# Reading the interface of a minibinder, substitution by substitution

The starting design is an 87-residue minibinder that lays two strands along the C-terminal stretch of its target, a bacterial nucleotidyltransferase domain-containing protein.

Target: MLQASLQRVLEKLRTEVQAFYGERLVSLVIFGSVGRGTPGFDSDIDFLVIVRDPPAGRMKRIREFDAVEERINPLIESLRPDGIHTSLSPVIKSPEEALQGSPLFFDMVEDAKILFDPGGFFAGVLAKSRNRLQALGSQRVRLGNAWYWILKPDIQRGEVFEI

Starting binder: MEYRASDGAILRVEKRDGSLSFSTDLAPDSTVPPDARRTATLRKLAPGDDDEFLLTWTIDSADGITEFFIYTYDRNEVLGAAIEVLQ

Folding the sequences together gives this model.
Amino acid sequence: MLQASLQRVLEKLRTEVQAFYGERLVSLVIFGSVGRGTPGFDSDIDFLVIVRDPPAGRMKRIREFDAVEERINPLIESLRPDGIHTSLSPVIKSPEEALQGSPLFFDMVEDAKILFDPGGFFAGVLAKSRNRLQALGSQRVRLGNAWYWILKPDIQRGEVFEI
Amino acid sequence: MEYRASDGAILRVEKRDGSLSFSTDLAPDSTVPPDARRTATLRKLAPGDDDEFLLTWTIDSADGITEFFIYTYDRNEVLGAAIEVLQ
């Protein structure tokens, strides 16, 4: 019931994102509890949009995405009588920004659900992130519904560390 | 930027190629043993945006623990910092 309802929202999300961005869309990826397959009735839908030439600045990107969200919101509102109180939580990045990496991607190595990635771009980004975590000797620690990473347990004095 | 703890532990944070870079050091008069263990951990901040993180640098020795708490936006920007020394 919860899974089927969220799957309807994910399908609508994929359709509307593809329609809005067209050929600019590179990847659409679900992460967080929905991506992991452990959503609750109040879980947000956390997702990453990789899109060519997005506006400079996070607020402009979110404002651009409002048009997509408006087309999805009626479906989300229709789920409230079933006790489902979800909302869309977009992260919007350029391909160039994704290639540089992000701490956001560390959790996705295990938890991502790819909705759109026809060229394999984001699969490549995840492989790079996986290699980074392995090289650092990183360990993921889950505490209930939260997580953290021990990124590197034995860092030398003066060693330069980039995330 | 350089963060200095009361025990002489130092965390340096610089921006390189648009992303944050970190290193640790000890002041000349530091009381931190040179063999202290250094660990970096990261977690996502639950109440904030998905792009906000807490990076913690822990310097742990027989004499105590020094922690630098660095709040970041993605890998690009320091939003805030805090230091604790526990002995």

Binder F22 and T24 pair backbone to backbone with target F161 and G158, while binder R38, A40 and L42 do so along target W149 to I155. Nearby, binder F53 rests against target P103 and L104, and acidic binder loops reach target R58 and K93.

All structures and outcomes here are computational predictions, not measurements. Each round makes substitutions in the parent, the best binder so far.

## Round 1

D to N at position 74 is expected to hurt. The aspartate forms a salt bridge with target K93 and a hydrogen bond with S102. Losing its charge may explain the result, but the variant cannot be placed reliably on the target.

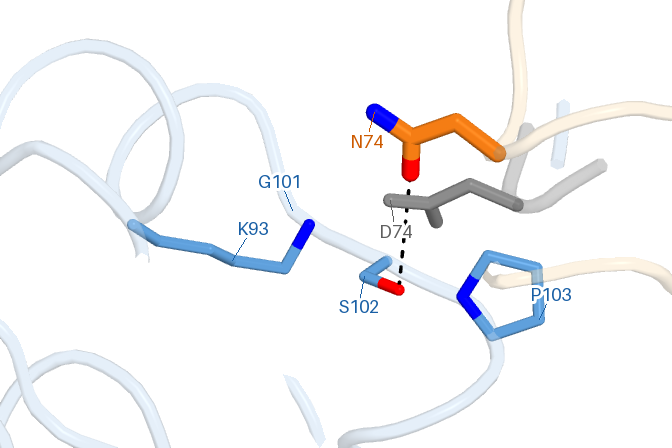
D to N at position 74, with the old side chain gray, the new one orange, and target K93 and S102 blue. In every panel, a dashed line is a polar contact in that particular model; only those that persist from model to model count as bonds in the text.

## Round 2

F to D at position 22, L to F at 26 and R to K at 75 come out behind in the prediction. In the parent, binder F22 and R75 both touch target I163, and binder L26 meets target R157. The variant's placement is too uncertain to show what becomes of those contacts.

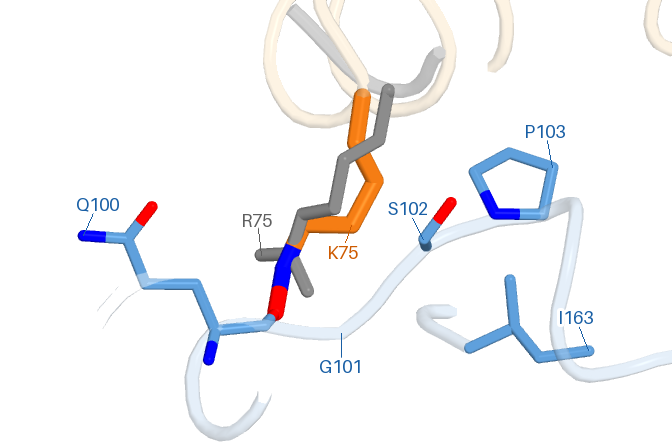
R to K at position 75, near target Q100, P103 and I163.

## Round 3

Y to N at position 73 is a predicted gain and gives a new parent. The tyrosine only grazes target R58, and the asparagine only grazes target P103, so the benefit may be indirect. Although some polar loop contacts disappear, binder L20 gains a backbone hydrogen bond to target I163, and binder F22 and A40 settle against target F161.

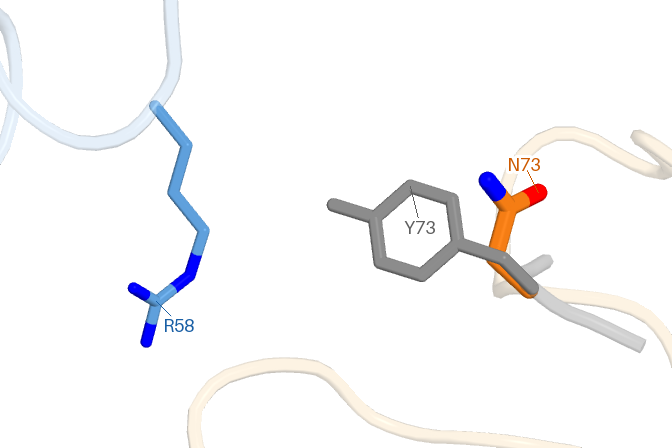
Y to N at position 73, with target R58.

## Round 4

With F to I at position 53, predicted affinity decreases sharply. The ring covers target P103 and L104, whereas isoleucine reaches only P103. This hydrophobic patch seems to need a broader side chain.

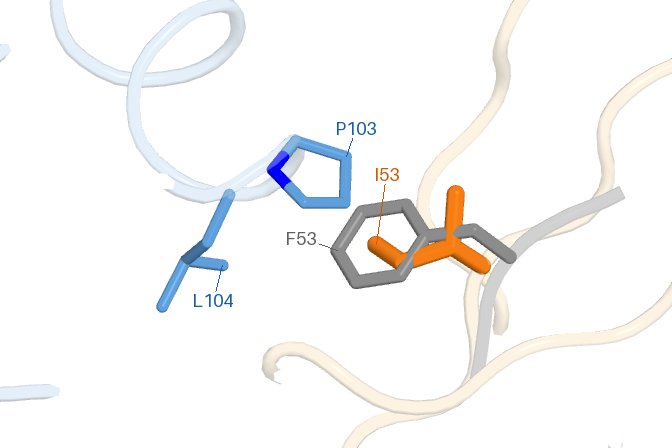
F to I at position 53, beside target P103 and L104.

## Round 5

L to P at position 20, D to L at 49 and D to M at 50 bring a predicted loss. Proline keeps the backbone bond to target I163 and adds packing. Replacing the aspartates, however, removes a hydrogen bond and a salt bridge to target R58, a plausible cost.

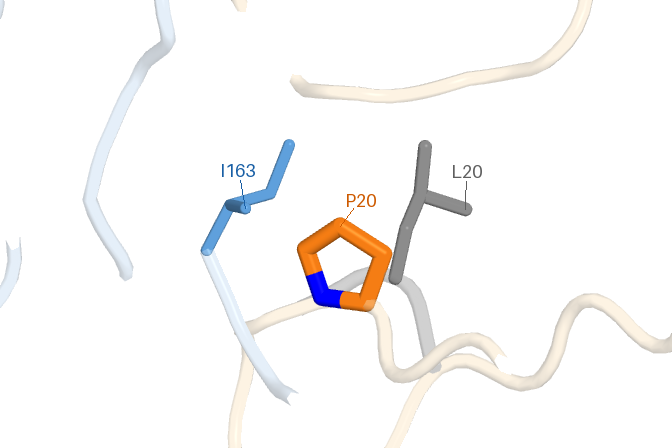
L to P at position 20, beside target I163.

## Round 6

T to Y at position 39 leaves predicted affinity about level, and the parent stays. Both residues lie against target P153, but tyrosine lacks threonine's hydrogen bond to its backbone, suggesting that bond is dispensable.

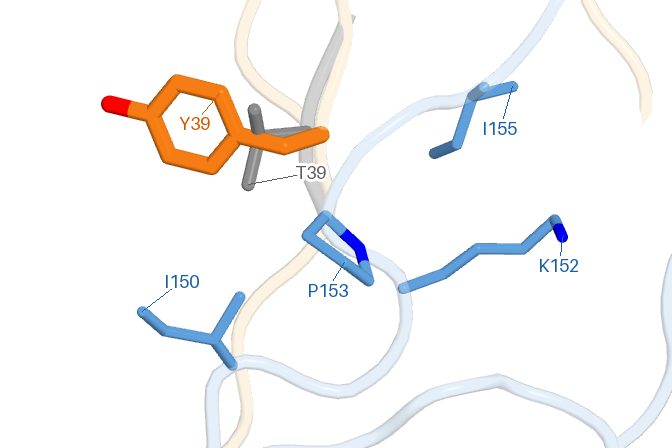
T to Y at position 39, near target K152 and P153.

## Round 7

S to R at position 19, S to Q at 23 and T to I at 72 come out ahead in the prediction and are carried forward. The arginine forms a salt bridge with target E162, despite the nearby positive charge of target R132. The glutamine hydrogen-bonds to the backbone of target G158, and the isoleucine presses against target P103. Any of these could contribute.

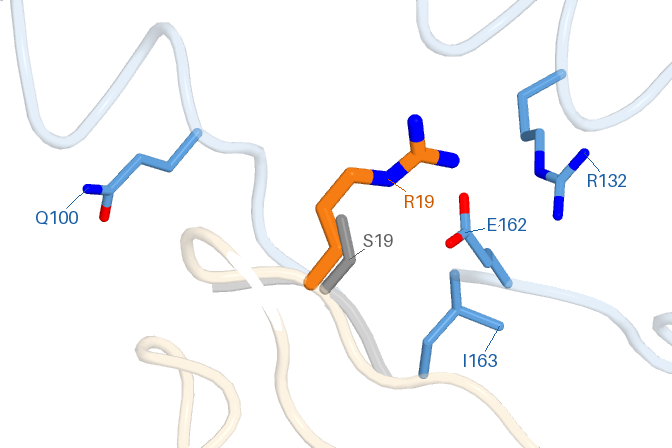
S to R at position 19, near target R132 and E162.

## Round 8

R to I at position 38, A to D at 40 and F to W at 53 make little predicted difference and are not kept. The isoleucine loses a backbone bond to target I155, while the aspartate adds hydrogen bonds to the backbone of target L151 and K152, so effects may cancel. Tryptophan, like phenylalanine, spans target P103 and L104.

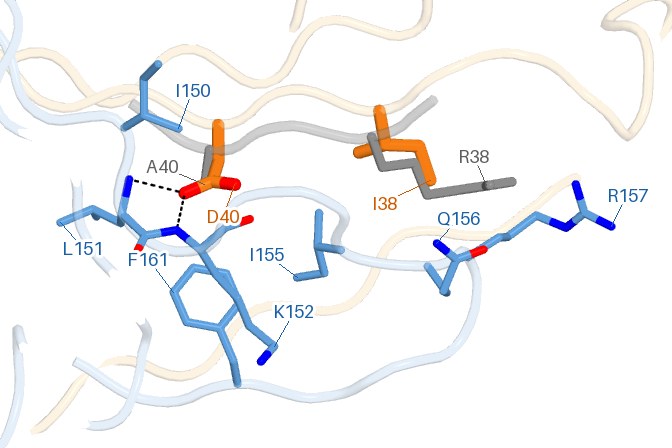
A to D at position 40 and R to I at 38, with target L151, K152, I155 and R157.

## Round 9

L to R at position 42, D to Y at 50 and R to A at 75 are expected to hurt. The new arginine gains a salt bridge to target D107 but gives up packing against P103 and F106. The tyrosine trades a salt bridge with target R58 for packing elsewhere. The new contacts apparently do not repay the old.

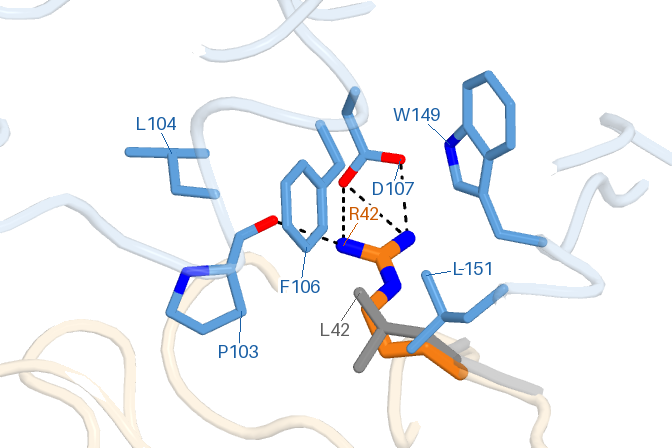
L to R at position 42, among target P103, F106, D107 and L151.

## Round 10

R to H at position 43, W to V at 57 and D to E at 74 yield a large predicted gain, making this the parent. Histidine keeps the contact with target Y148, and glutamate those with K93 and S102. Valine gives up tryptophan's packing against target I155 and F161, merely brushing I155. The contacts do not explain the gain, though less bulk might let the target's tail settle better.

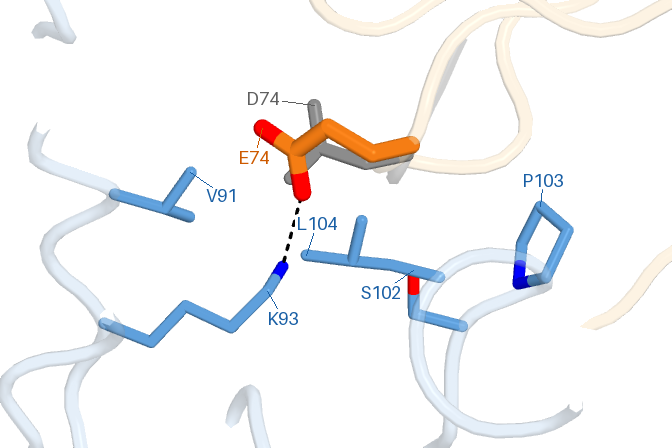
D to E at position 74, near target K93 and S102.

## Round 11

After Q to T at position 23, T to I at 24 and R to W at 38, predicted affinity decreases. The isoleucine adds packing along target I155 to R157, but threonine lacks glutamine's hydrogen bond to target G158, and tryptophan no longer lies against R157. Either loss could matter.

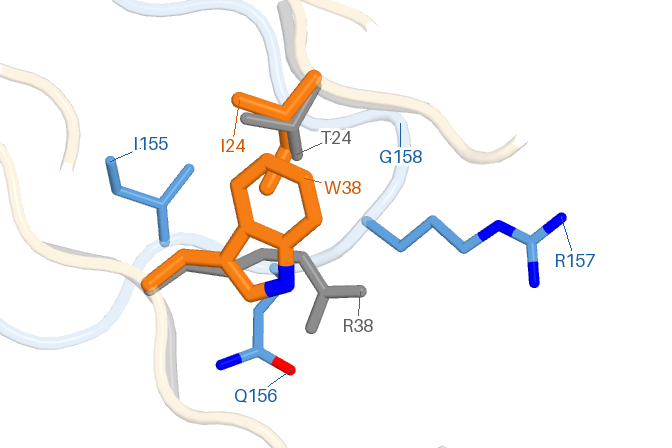
T to I at position 24 and R to W at 38, along target I155 to G158.

## Round 12

R to M at position 16, A to V at 40 and K to Y at 44 come out far behind in the prediction. Methionine forfeits a salt bridge to target E162, and tyrosine makes only glancing contacts. Valine adds contact with target L151 and I155 but might crowd the paired backbones. The effects cannot be separated here.

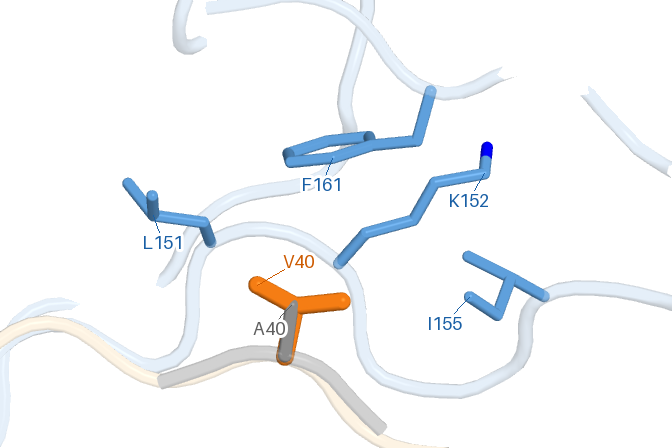
A to V at position 40, among target L151, I155 and F161.

## Round 13

R to I at position 38, I to L at 72 and E to Y at 74 produce a large predicted loss. Position 38 lets go of target R157, position 72 loosens against target P103, and position 74 loses its salt bridge to target K93. Together with round 1, this hints that the negative charge at 74 matters.

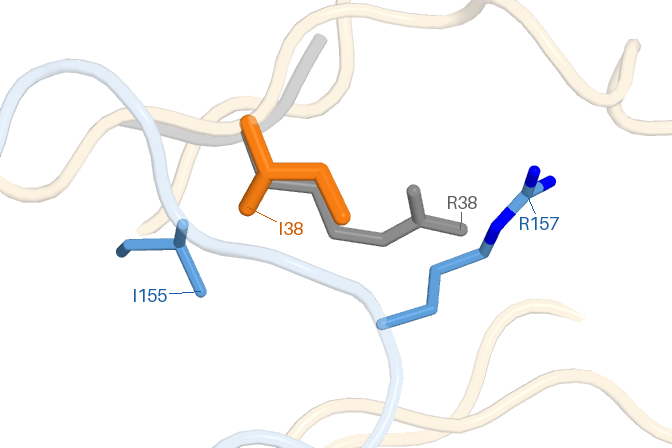
R to I at position 38, beside target I155 and R157.

## Round 14

H to R at position 43, P to S at 47 and E to D at 74 are roughly neutral in the prediction, so the parent stands. Arginine still meets target Y148, aspartate still pairs with target K93, and position 47 has no lasting contact. Undoing two of round 10's substitutions thus costs little, which points to valine at 57 as the likely source of that gain.

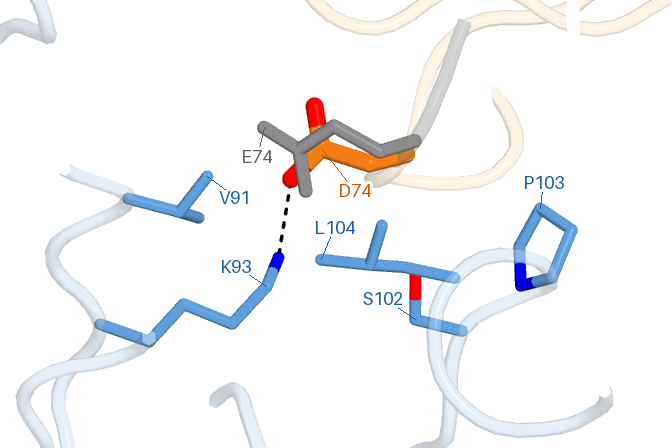
E to D at position 74, near target K93 and S102.

## Round 15

Q to V at position 23, T to Q at 41 and H to R at 43 are expected to hurt. Packing against target Y148 and I150 persists, but valine's side chain cannot hydrogen-bond to target G158. That bond also disappears in round 11, making it a reasonable suspect.

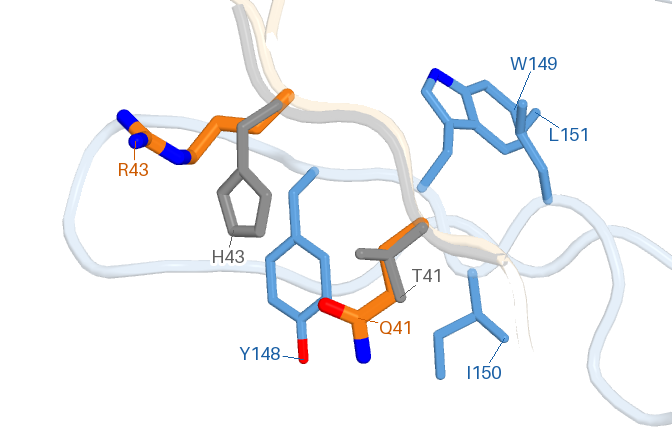
T to Q at position 41 and H to R at 43, beside target Y148 and I150.

## Round 16

V to K at position 57 causes a steep decrease in predicted affinity. Lysine reaches target I155, but binder F22 loses its packing against target I163, and binder T24 its backbone bond to target G158. A long, charged side chain here appears to disturb the neighbouring strand pairing.

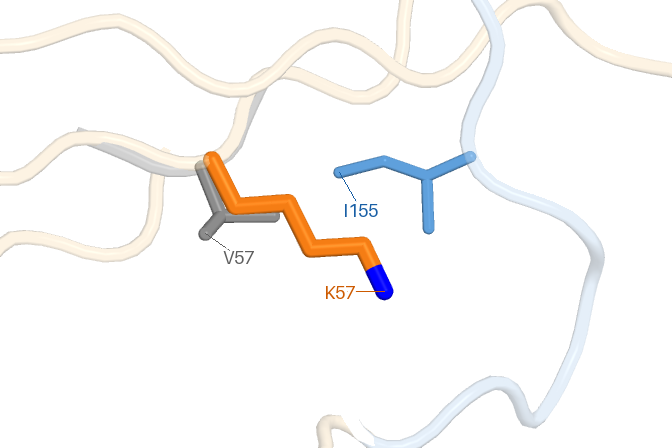
V to K at position 57, beside target I155.

## Round 17

L to H at position 42 comes out behind in the prediction. Histidine keeps the backbone bond to target W149 and the packing against F106 and L151, so the contacts offer no clear cause. A polar ring probably suits these hydrophobic neighbours less well than leucine.

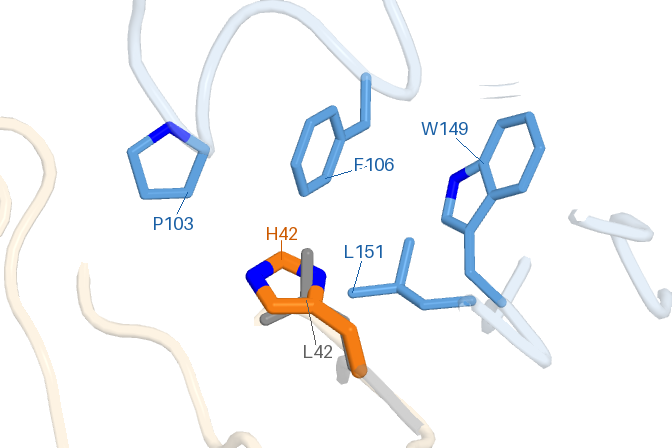
L to H at position 42, among target F106, W149 and L151.

## What this target wants

The best design is the parent from round 10, which also carries the substitutions of rounds 3 and 7. It comes out far ahead of the start in the prediction, with a confidently modelled interface.

Final binder: MEYRASDGAILRVEKRDGRLSFQTDLAPDSTVPPDARRTATLHKLAPGDDDEFLLTVTIDSADGITEFFIYINERNEVLGAAIEVLQ

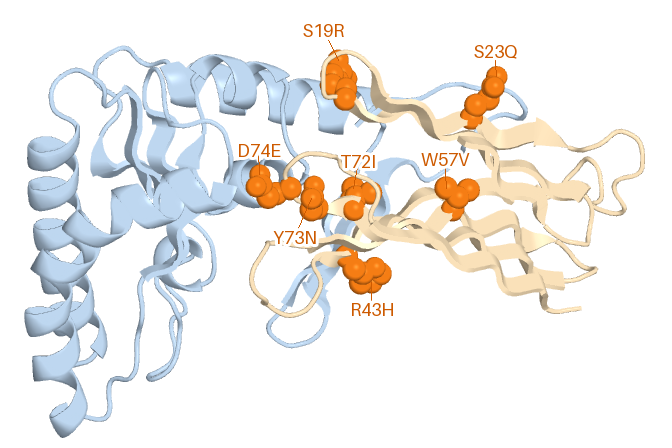
The final complex, with the target pale blue, the binder pale orange and side chains that differ from the start as orange spheres.

The predictions favor a binder whose strands pair with the target's W149 to I163 stretch through positions 20, 22, 24, 38, 40 and 42. Beside this backbone framework they prefer hydrophobic cover for target P103, L104 and F106: leucine at binder position 42, an aromatic ring at 53 and perhaps isoleucine at 72. At 57, small, nonpolar valine fares best of the residues tried.

Around the edge, they favor aspartate or glutamate at binder position 74, facing target K93. With less certainty, since these substitutions come in groups, they also favor aspartates at 49 and 50 for target R58, arginines at 16 and 19 for target E162, and glutamine at 23 for the backbone of target G158.

They argue against polar or charged residues at binder position 42, a smaller side chain at 53, lysine or probably other bulk at 57, and trading salt bridges for extra packing.